# Mutating a minibinder against a chagasin domain protein

The target was the proteinase inhibitor I42 chagasin domain-containing protein from Comamonadaceae.

Target sequence: MACTHIDAQTTGAAPRSSNDSPIPAASHGSISESNAAVFKACAVAPTANGACPLDAVFGLFKLAPNNDVLDFKVSNTVPRAINQNYGWILKLNQKTGKVRVLERMTLPETPKTWGAGGQPYGTSADRKTLSLDVTLTIYDGTISKSWDVANGDPPGHYLISAYVEDSAPVQFEFDVIDPR

Starting binder: MSEREKERRRARLRQYILFELAHLKYRRWADDEPFSPEELAEIREELYEEAERRGGVSREEFDEVFDEVVR

Co-folded model of the target and the binder:
């Protein structure tokens, strides 16, 4: 399990509305529908191209000093507090082995100047997206990865995309909020 | 089995239970709502049956770790 810090300034994302008019299924682009399609594709062809994701969850980790997972709480809200761990867990179609994951994290703020430092920039021209390419070991069909909230991480709406090998991405949206 | 190997095995069992509970909760979309005692009893039996099938974990060890996780 790996932890990575981001140090950038931020502005908030537009508010979500829970009372939006129904969107026709064919035009619905929600992250949960997109992830469900990724999981279904993996499930119907589980051996065609190696590792792919079958299920996912996002939340808050509590880690021991040796990085053993002591606790996990499902949440799409992350307190902006030093040493808060958060991230994702994926179930894969393979029980053991190693898997390559490209992870992209999009921050809520587009920097006006050259960033706050820390993690490498991703492919985006606005420099809001960080990209990491990691190799993770599969433990009993599961991989996980966490991040630490660091000093200077902006509050606001975040997006993580996790590409397992050649699959379409599993996506996670969450809000980093100042604790009261 | 060495003490370190026993500790690693127990840590993996704990992680298995934690992550299975997380996936079940996520599918329900109940972010902060705890499982009821009735739900936990059903989940315990389901997870034990699968854990036994996978690697033959004892009922006693499974229940001990499950209780630690849900406390």
């Amino acid at each position: 399990m790996a932890c990575t810090h981001i140090d950038a300034q931020t502005t908030g994302a537009a508010p979500r509305s829970s009372n939006d008019s129904p969107i026709p299924a064919a035009s619905h682009g929600s992250i949960s529908e997109s992830n469900a399609a990724v999981f279904k594709a993996c499930a119907v062809a589980p051996t065609a191209n190696g590792a792919c994701p079958l299920d996912a969850v996002f939340g808050l980790f509590k880690l021991a000093p040796n990085n053993d997972v002591l606790d996990f709480k499902v949440s799409n809200t992350v307190p902006r507090a030093i040493n808060q761990n958060y991230g994702w867990i994926l179930k894969l179609n393979q029980k053991t082995g190693k898997v390559r994951v490209l992870e992209r994290m999009t921050l809520p703020e587009t920097p006006k100047t050259w960033g706050a430092g820390g993690q490498p920039y991703g492919t985006s021209a606005d420099r809001k997206t960080l990209s990491l390419d990691v190799t993770l070991t599969i433990y009993d069909g599961t991989i996980s990865k966490s991040w630490d909230v660091a000093n200077g991480d902006p509050p606001g709406h975040y997006l993580i995309s996790a590409y397992v090998e050649d699959s379409a991405p599993v996506q996670f949206e969450f809000d980093v909020i100042d604790p009261r | 089995m060495s003490e370190r190997e026993k500790e690693r095995r127990r840590a993996r069992l704990r992680q298995y239970i934690l992550f299975e509970l997380a996936h079940l909760k996520y599918r329900r979309w109940a972010d902060d709502e705890p499982f009821s005692p009735e739900e936990l009893a059903e989940i315990r039996e389901e997870l034990y049956e699968e854990a036994e099938r996978r690697g033959g974990v004892s009922r006693e060890e499974f229940d001990e770790v499950f209780d630690e996780v849900v406390r």

All structures and mutation effects here were computed, not measured.

## Trial 1: Arg14→Tyr, Phe19→Tyr and Tyr26→Ser

The predicted affinity of this variant came out far behind the starting template. All three positions lay on the binder's first helix. Arg14 had hydrogen-bonded to the target's Leu70 backbone, Phe19 had filled a largely hydrophobic patch around target Phe61 and Ile89, and Tyr26 had rested on target Val57 and Val74. The variant had no reliable pose, and the loss could not be assigned to any single mutation.

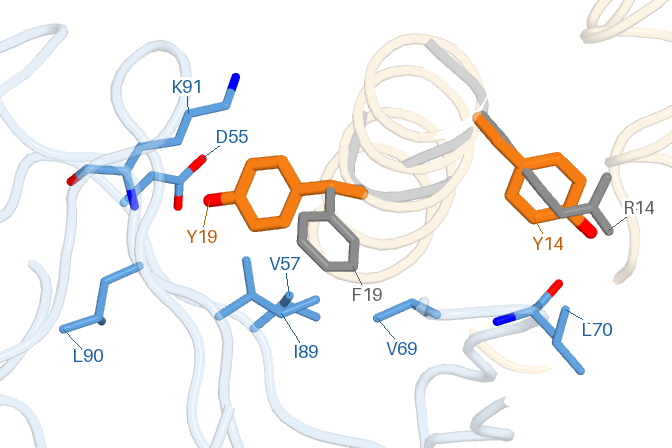
Phe19→Tyr and Arg14→Tyr, laid onto the template's pose near target Val69, Leu70 and Ile89, with old side chains gray, new ones orange and target residues blue. Dashes in these pictures mark polar contacts in a single prediction; some don't hold up in repeat predictions, and the text doesn't count them.

## Trial 2: Leu18→Phe

Leu18→Phe likely made a much poorer binder than the template. On the first helix, leucine had lain against the target's Val69 and Asp71, whereas the phenylalanine variant could not be placed with confidence. A rigid aromatic ring may have been too bulky for that spot.

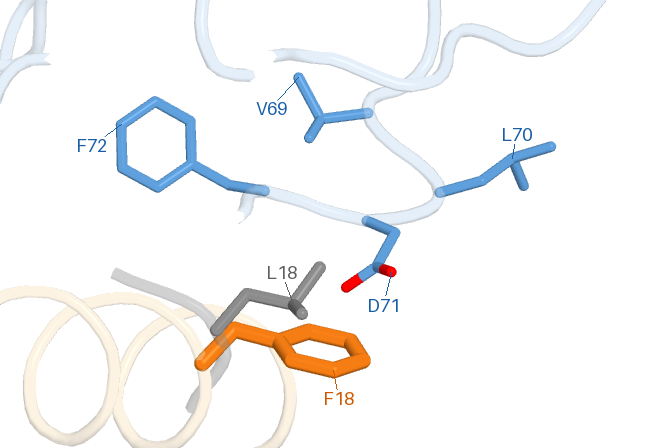
Leu18→Phe beside target Val69, Leu70, Asp71 and Phe72.

## Trial 3: Phe19→Tyr

On its own, Phe19→Tyr had an unfavorable predicted effect on binding. Phenylalanine had contacted the target's Phe61, Val69, Ile89, Thr142 and Ser144, and adding a hydroxyl left the pose uncertain. Burying a hydroxyl takes both room and a hydrogen-bond partner, and this site may have lacked one or both.

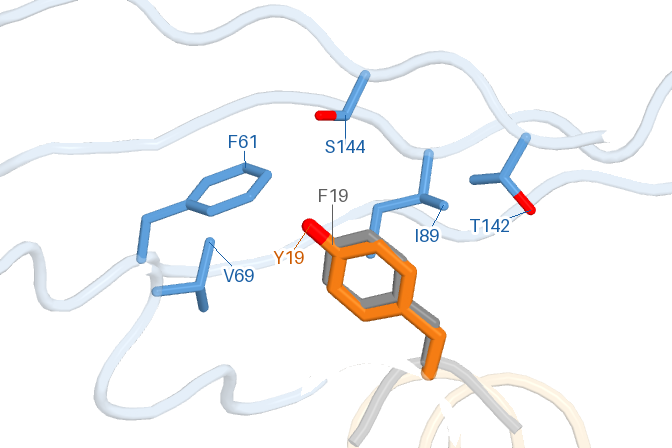
Phe19→Tyr among target Phe61, Val69, Ile89, Thr142 and Ser144.

## Trial 4: Gly55→Ile

The modelled affinity of Gly55→Ile came out ahead of the template. This glycine, on the binder's second helix, had made no consistent contact. Isoleucine reached the target's loop residue Asp140, and binder Arg12 gained a salt bridge to the same aspartate. The added side chain plausibly helped seat that loop against the binder. This variant became the template.

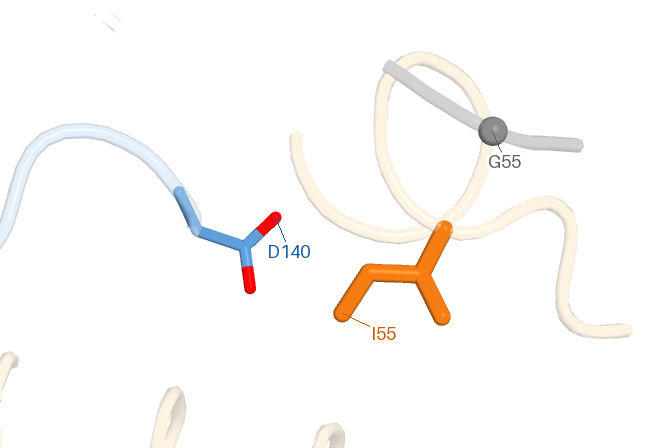
Gly55→Ile near target Asp140, with the old binder laid onto the new pose.

## Trial 5: Leu18→Ile

With Leu18→Ile, the binder was likely on par with the template. Isoleucine kept the contacts with target Val69 and Asp71 and also touched Phe72, to no evident benefit. Taken with the phenylalanine result, this suggested that the position suited a medium-sized aliphatic side chain. Leu18 stayed.

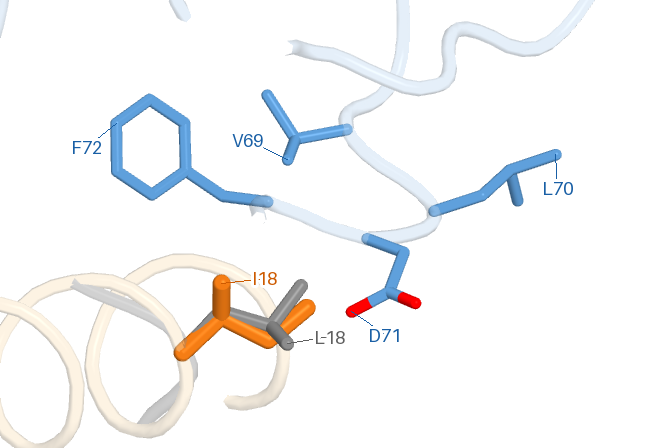
Leu18→Ile beside target Val69, Asp71 and Phe72.

## Trial 6: Arg12→Met

The computed effect of Arg12→Met on binding was strongly unfavorable. From the first helix, arginine had formed the salt bridge with target Asp140, and without it no dependable pose emerged. Methionine is also long and flexible but carries no charge, which pointed to the ion pair as the missing piece.

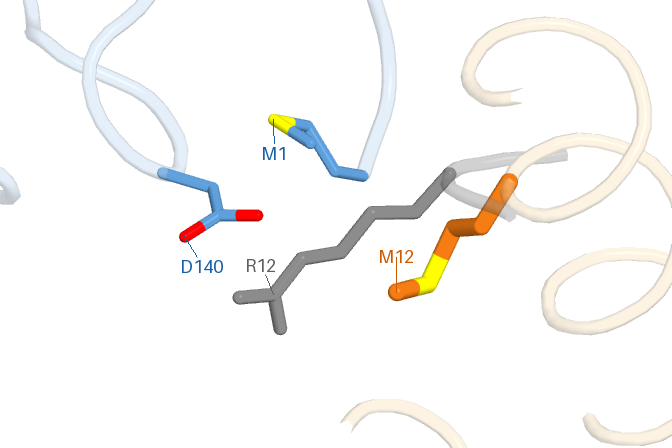
Arg12→Met near target Met1 and Asp140.

## Trial 7: Tyr26→Trp

In predicted affinity, Tyr26→Trp fell behind the template. Tryptophan lay on target Val57 and Val74 just as tyrosine had, but the pose shifted, and binder Arg54 picked up a hydrogen bond to the target's Asp140 backbone. The larger ring reached no new partners and may have nudged the helix out of place.

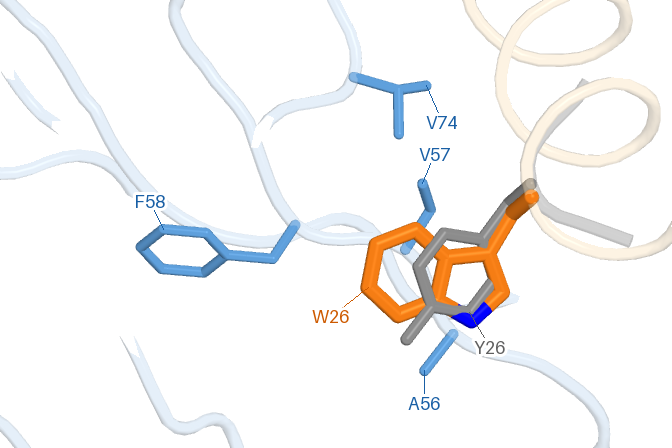
Tyr26→Trp near target Ala56, Val57, Phe58 and Val74.

## Trial 8: Phe19→Leu

Phe19→Leu was expected to bind far more weakly than the template. The ring's contacts around target Phe61, Val69 and Ile89 gave way to an unreliable pose. Leucine is hydrophobic too, but it was probably too small and the wrong shape to stand in for a flat ring.

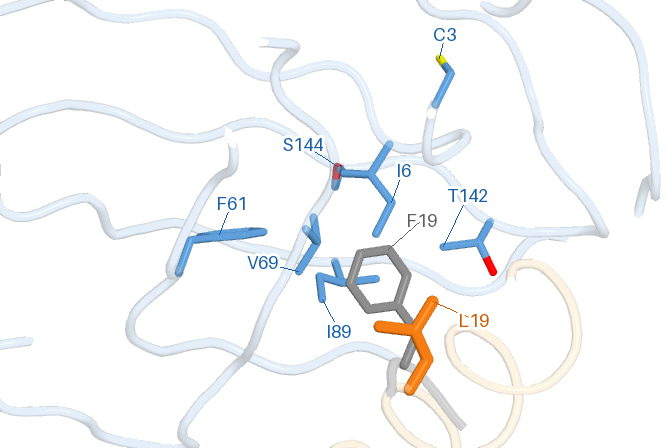
Phe19→Leu among target Phe61, Val69, Ile89, Thr142 and Ser144.

## Trial 9: Phe19→Ile

Phe19→Ile was strongly unfavorable for predicted binding. Isoleucine held no lasting contact with the target, where phenylalanine had spanned the patch from Phe61 to Ser144. Together with the leucine and tyrosine results, this suggested a site that needed a ring's reach and did not welcome a polar tip.

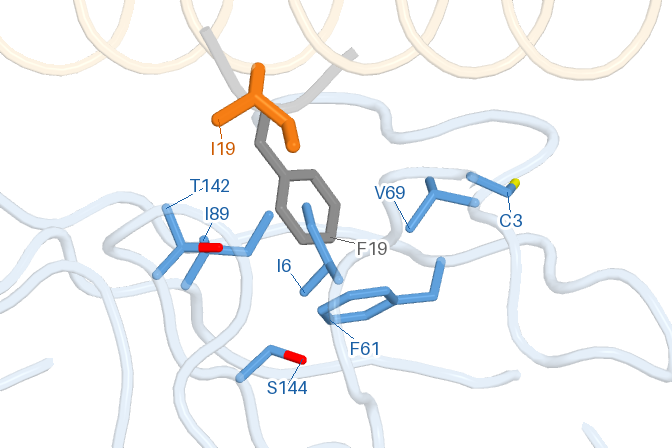
Phe19→Ile among target Phe61, Val69, Ile89, Thr142 and Ser144.

## Trial 10: Tyr26→Ala

The computed affinity of Tyr26→Ala surpassed the template's. Alanine gave up the contact with target Val74 and only grazed Val57, while binder His23, a helical turn away, gained a hydrogen bond to target Asp55. Since tryptophan had gone the other way, removing bulk may have let the helix settle better against these strands. Ala26 was carried forward.

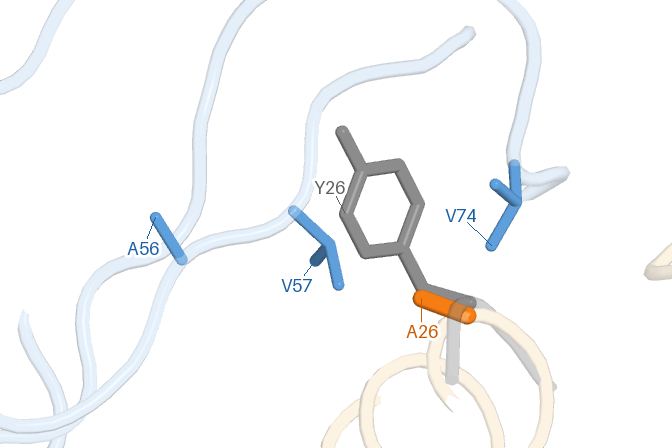
Tyr26→Ala near target Ala56, Val57 and Val74.

## Trial 11: His23→Tyr

His23→Tyr likely gave a better binder than the template. Both rings packed against the target's Asp55, Ala56, Val57, Ile89 and Lys91. Tyrosine lost histidine's hydrogen bond to Asp55 but bonded to target Thr142 and the backbone of Leu90 and Lys91, while binder Phe19 gained contact with target Phe72. The longer side chain apparently reached polar partners that histidine could not. Tyr23 joined the template.

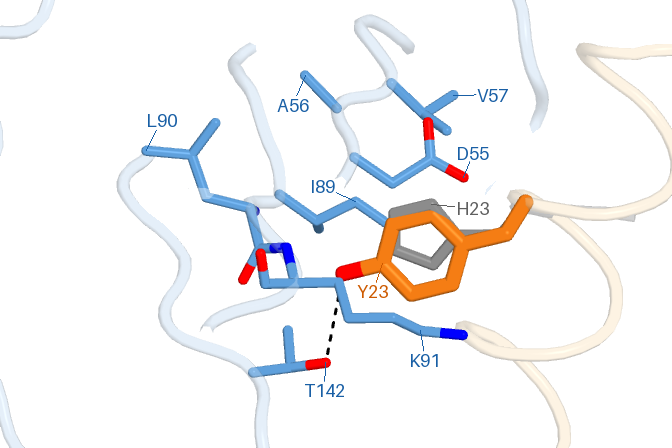
His23→Tyr among target Asp55, Val57, Ile89, Leu90, Lys91 and Thr142.

## Trial 12: Phe19→Tyr, Tyr23→His and Arg54→Glu

This combination had a strongly unfavorable modelled effect on binding. It altered the ring at binder position 19, removed Tyr23's hydrogen-bonding hydroxyl, and reversed the charge of Arg54, which had lain against target Lys95 from the second helix. No trustworthy pose resulted. Glutamate could in principle pair with that lysine, but Tyr19 and His23 had each been the weaker option in earlier trials, so its own effect remained unknown.

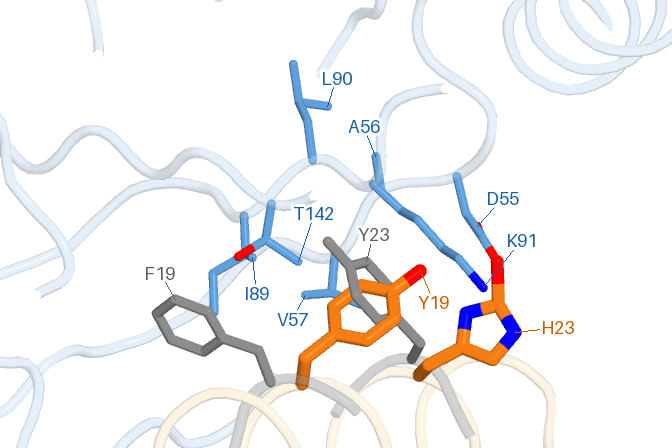
Phe19→Tyr and Tyr23→His near target Asp55, Val57, Ile89, Lys91 and Thr142.

## Trial 13: Arg12→Ile

The predicted affinity of Arg12→Ile trailed the template by a wide margin. Arginine had touched target Ala2 and paired with Asp140, while isoleucine found no stable partner. The pose moved, binder Phe19 lost target Phe72 and Ser144, and binder Tyr23 lost target Ile89. Binder Arg54 took up a salt bridge with Asp140, yet that did not compensate, suggesting that Arg12 helped hold the first helix in position.

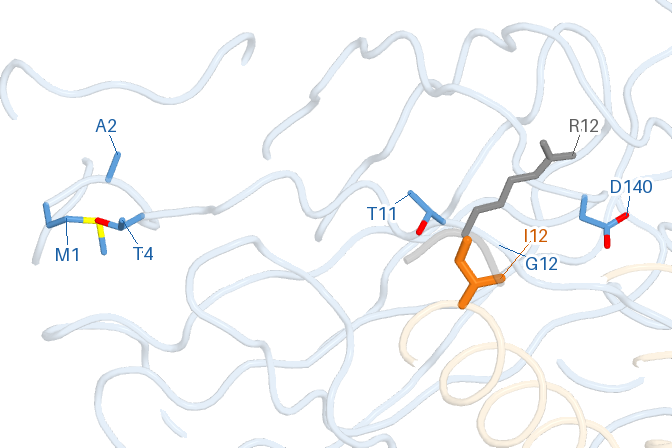
Arg12→Ile near target Met1, Ala2, Thr4 and Asp140.

## Trial 14: Gln15→Met, Asp31→Pro and Glu46→Ala

These mutations together likely made a better binder than the template. On the first helix, Gln15 had touched target Thr4, whereas methionine lay against target Val69 and Tyr139, good partners for a flexible nonpolar chain. Binder positions 31, in a loop, and 46, on the second helix, had no regular target contact before or after. Met15 offered the most visible explanation, but proline can stiffen a loop and alanine favors helices, and none was tested alone. All three were kept.

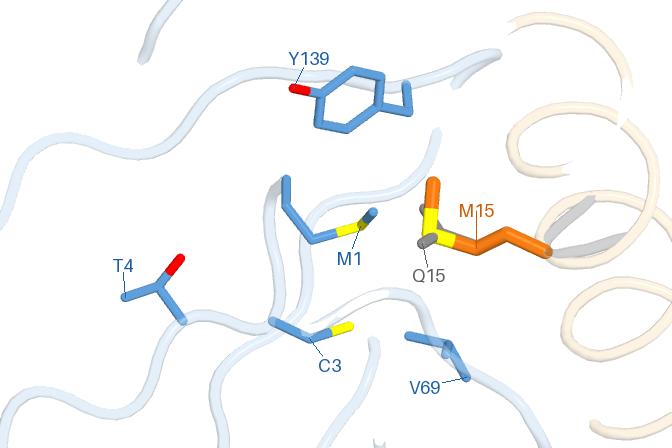
Gln15→Met near target Thr4, Val69 and Tyr139.

## Trial 15: Arg12→His

The expected effect of Arg12→His on binding was strongly unfavorable. Histidine touched target Tyr139 and Asp140 and hydrogen-bonded to the aspartate, but arginine's salt bridge was gone. Binder Arg54 again paired with Asp140, while binder Met15 lost target Val69 and binder Phe19 lost target Phe72 and Ser144. A shorter, mostly neutral side chain seemed unable to replace arginine even when it reached the same partner.

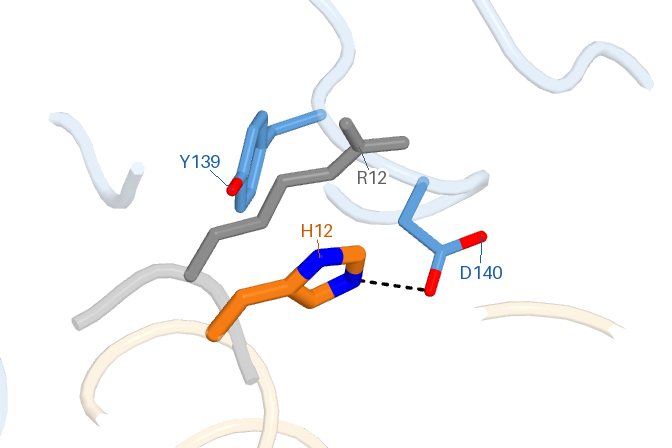
Arg12→His beside target Tyr139 and Asp140.

## Trial 16: Ala22→Met, Tyr23→Ala and Arg27→His

The modelled affinity of this variant ended up far below the template's. Along the first helix, Ala22 had sat against target Phe72, Tyr23 had supplied packing and hydrogen bonds around target Lys91, and Arg27 had formed a salt bridge with target Asp55. The variant's pose was unresolved. Crowding at position 22, a cavity at 23 and lost charge at 27 were all plausible causes.

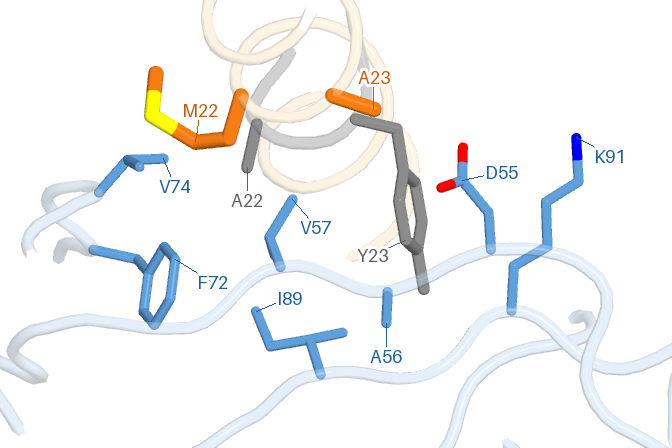
Tyr23→Ala and Ala22→Met near target Asp55, Val57, Phe72, Ile89 and Lys91.

## Trial 17: Phe19→Ile, Tyr23→Ile and Arg27→Asn

This variant was likely a far poorer binder than the template. Ile19 retained contact only with target Ile89 and Thr142, and Ile23 touched target Asp55 and Lys91 without tyrosine's hydrogen bonds. Asn27 made a hydrogen bond to Asp55 in place of the salt bridge. The pose shifted, and binder Arg12, Met15 and Leu18 each lost packing. Phe19→Ile alone had already been very costly, so the share of the other mutations was unclear.

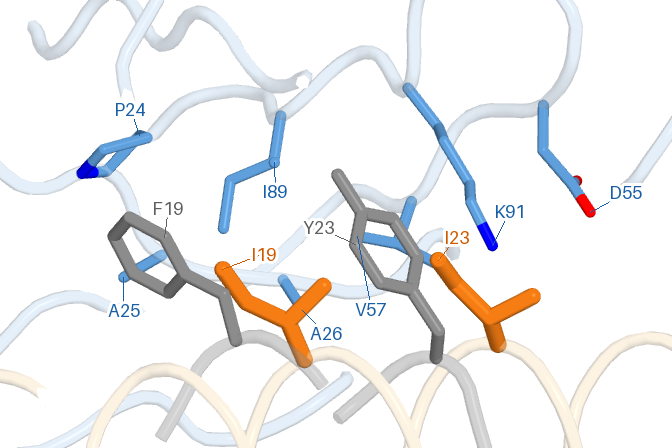
Phe19→Ile and Tyr23→Ile near target Asp55, Val57, Ile89 and Lys91.

## The final design

The best design came from trial 14 and carried Gln15→Met, His23→Tyr, Tyr26→Ala, Asp31→Pro, Glu46→Ala and Gly55→Ile. It was predicted to bind far better than the starting binder, with a confidently modelled interface.

Final sequence: MSEREKERRRARLRMYILFELAYLKARRWAPDEPFSPEELAEIREALYEEAERRIGVSREEFDEVFDEVVR

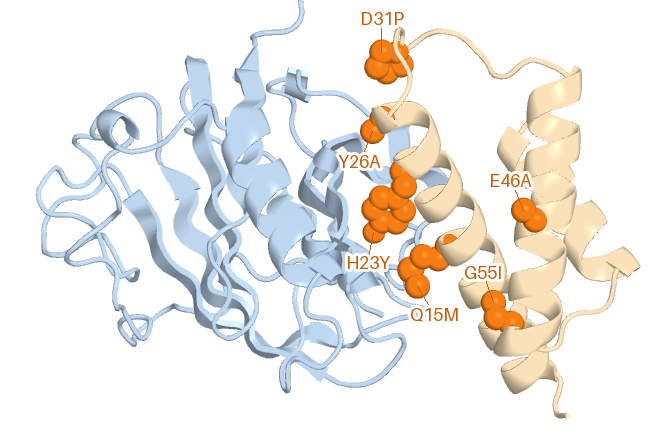
The whole final complex, with the target pale blue, the binder pale orange and side chains that differ from the start as orange spheres.

## What this target wants from a binder

The predictions favored a helix that presented two different rings to the target's strands. Phenylalanine at binder position 19 suited the patch around target Phe61, Val69, Phe72 and Ile89. Tyrosine at 23 combined packing with hydrogen bonds to target Thr142 and the Leu90 and Lys91 backbone. At the target's Asp140 loop, they favored arginine at binder position 12, supported by isoleucine at 55.

Around these anchors, leucine or isoleucine fitted binder position 18, and alanine beat aromatic residues at 26. Methionine at 15 looked useful, though only as part of a group. The final model also paired binder Arg8, Glu20 and Arg27 with target Asp68, Lys91 and Asp55, respectively, and bonded binder Arg14 to the target's Leu70 backbone, but those contacts were never tested individually.

The predictions argued against uncharged replacements for the binder's Arg12, aliphatic side chains or an added hydroxyl at position 19, and bulky rings at 18 or 26.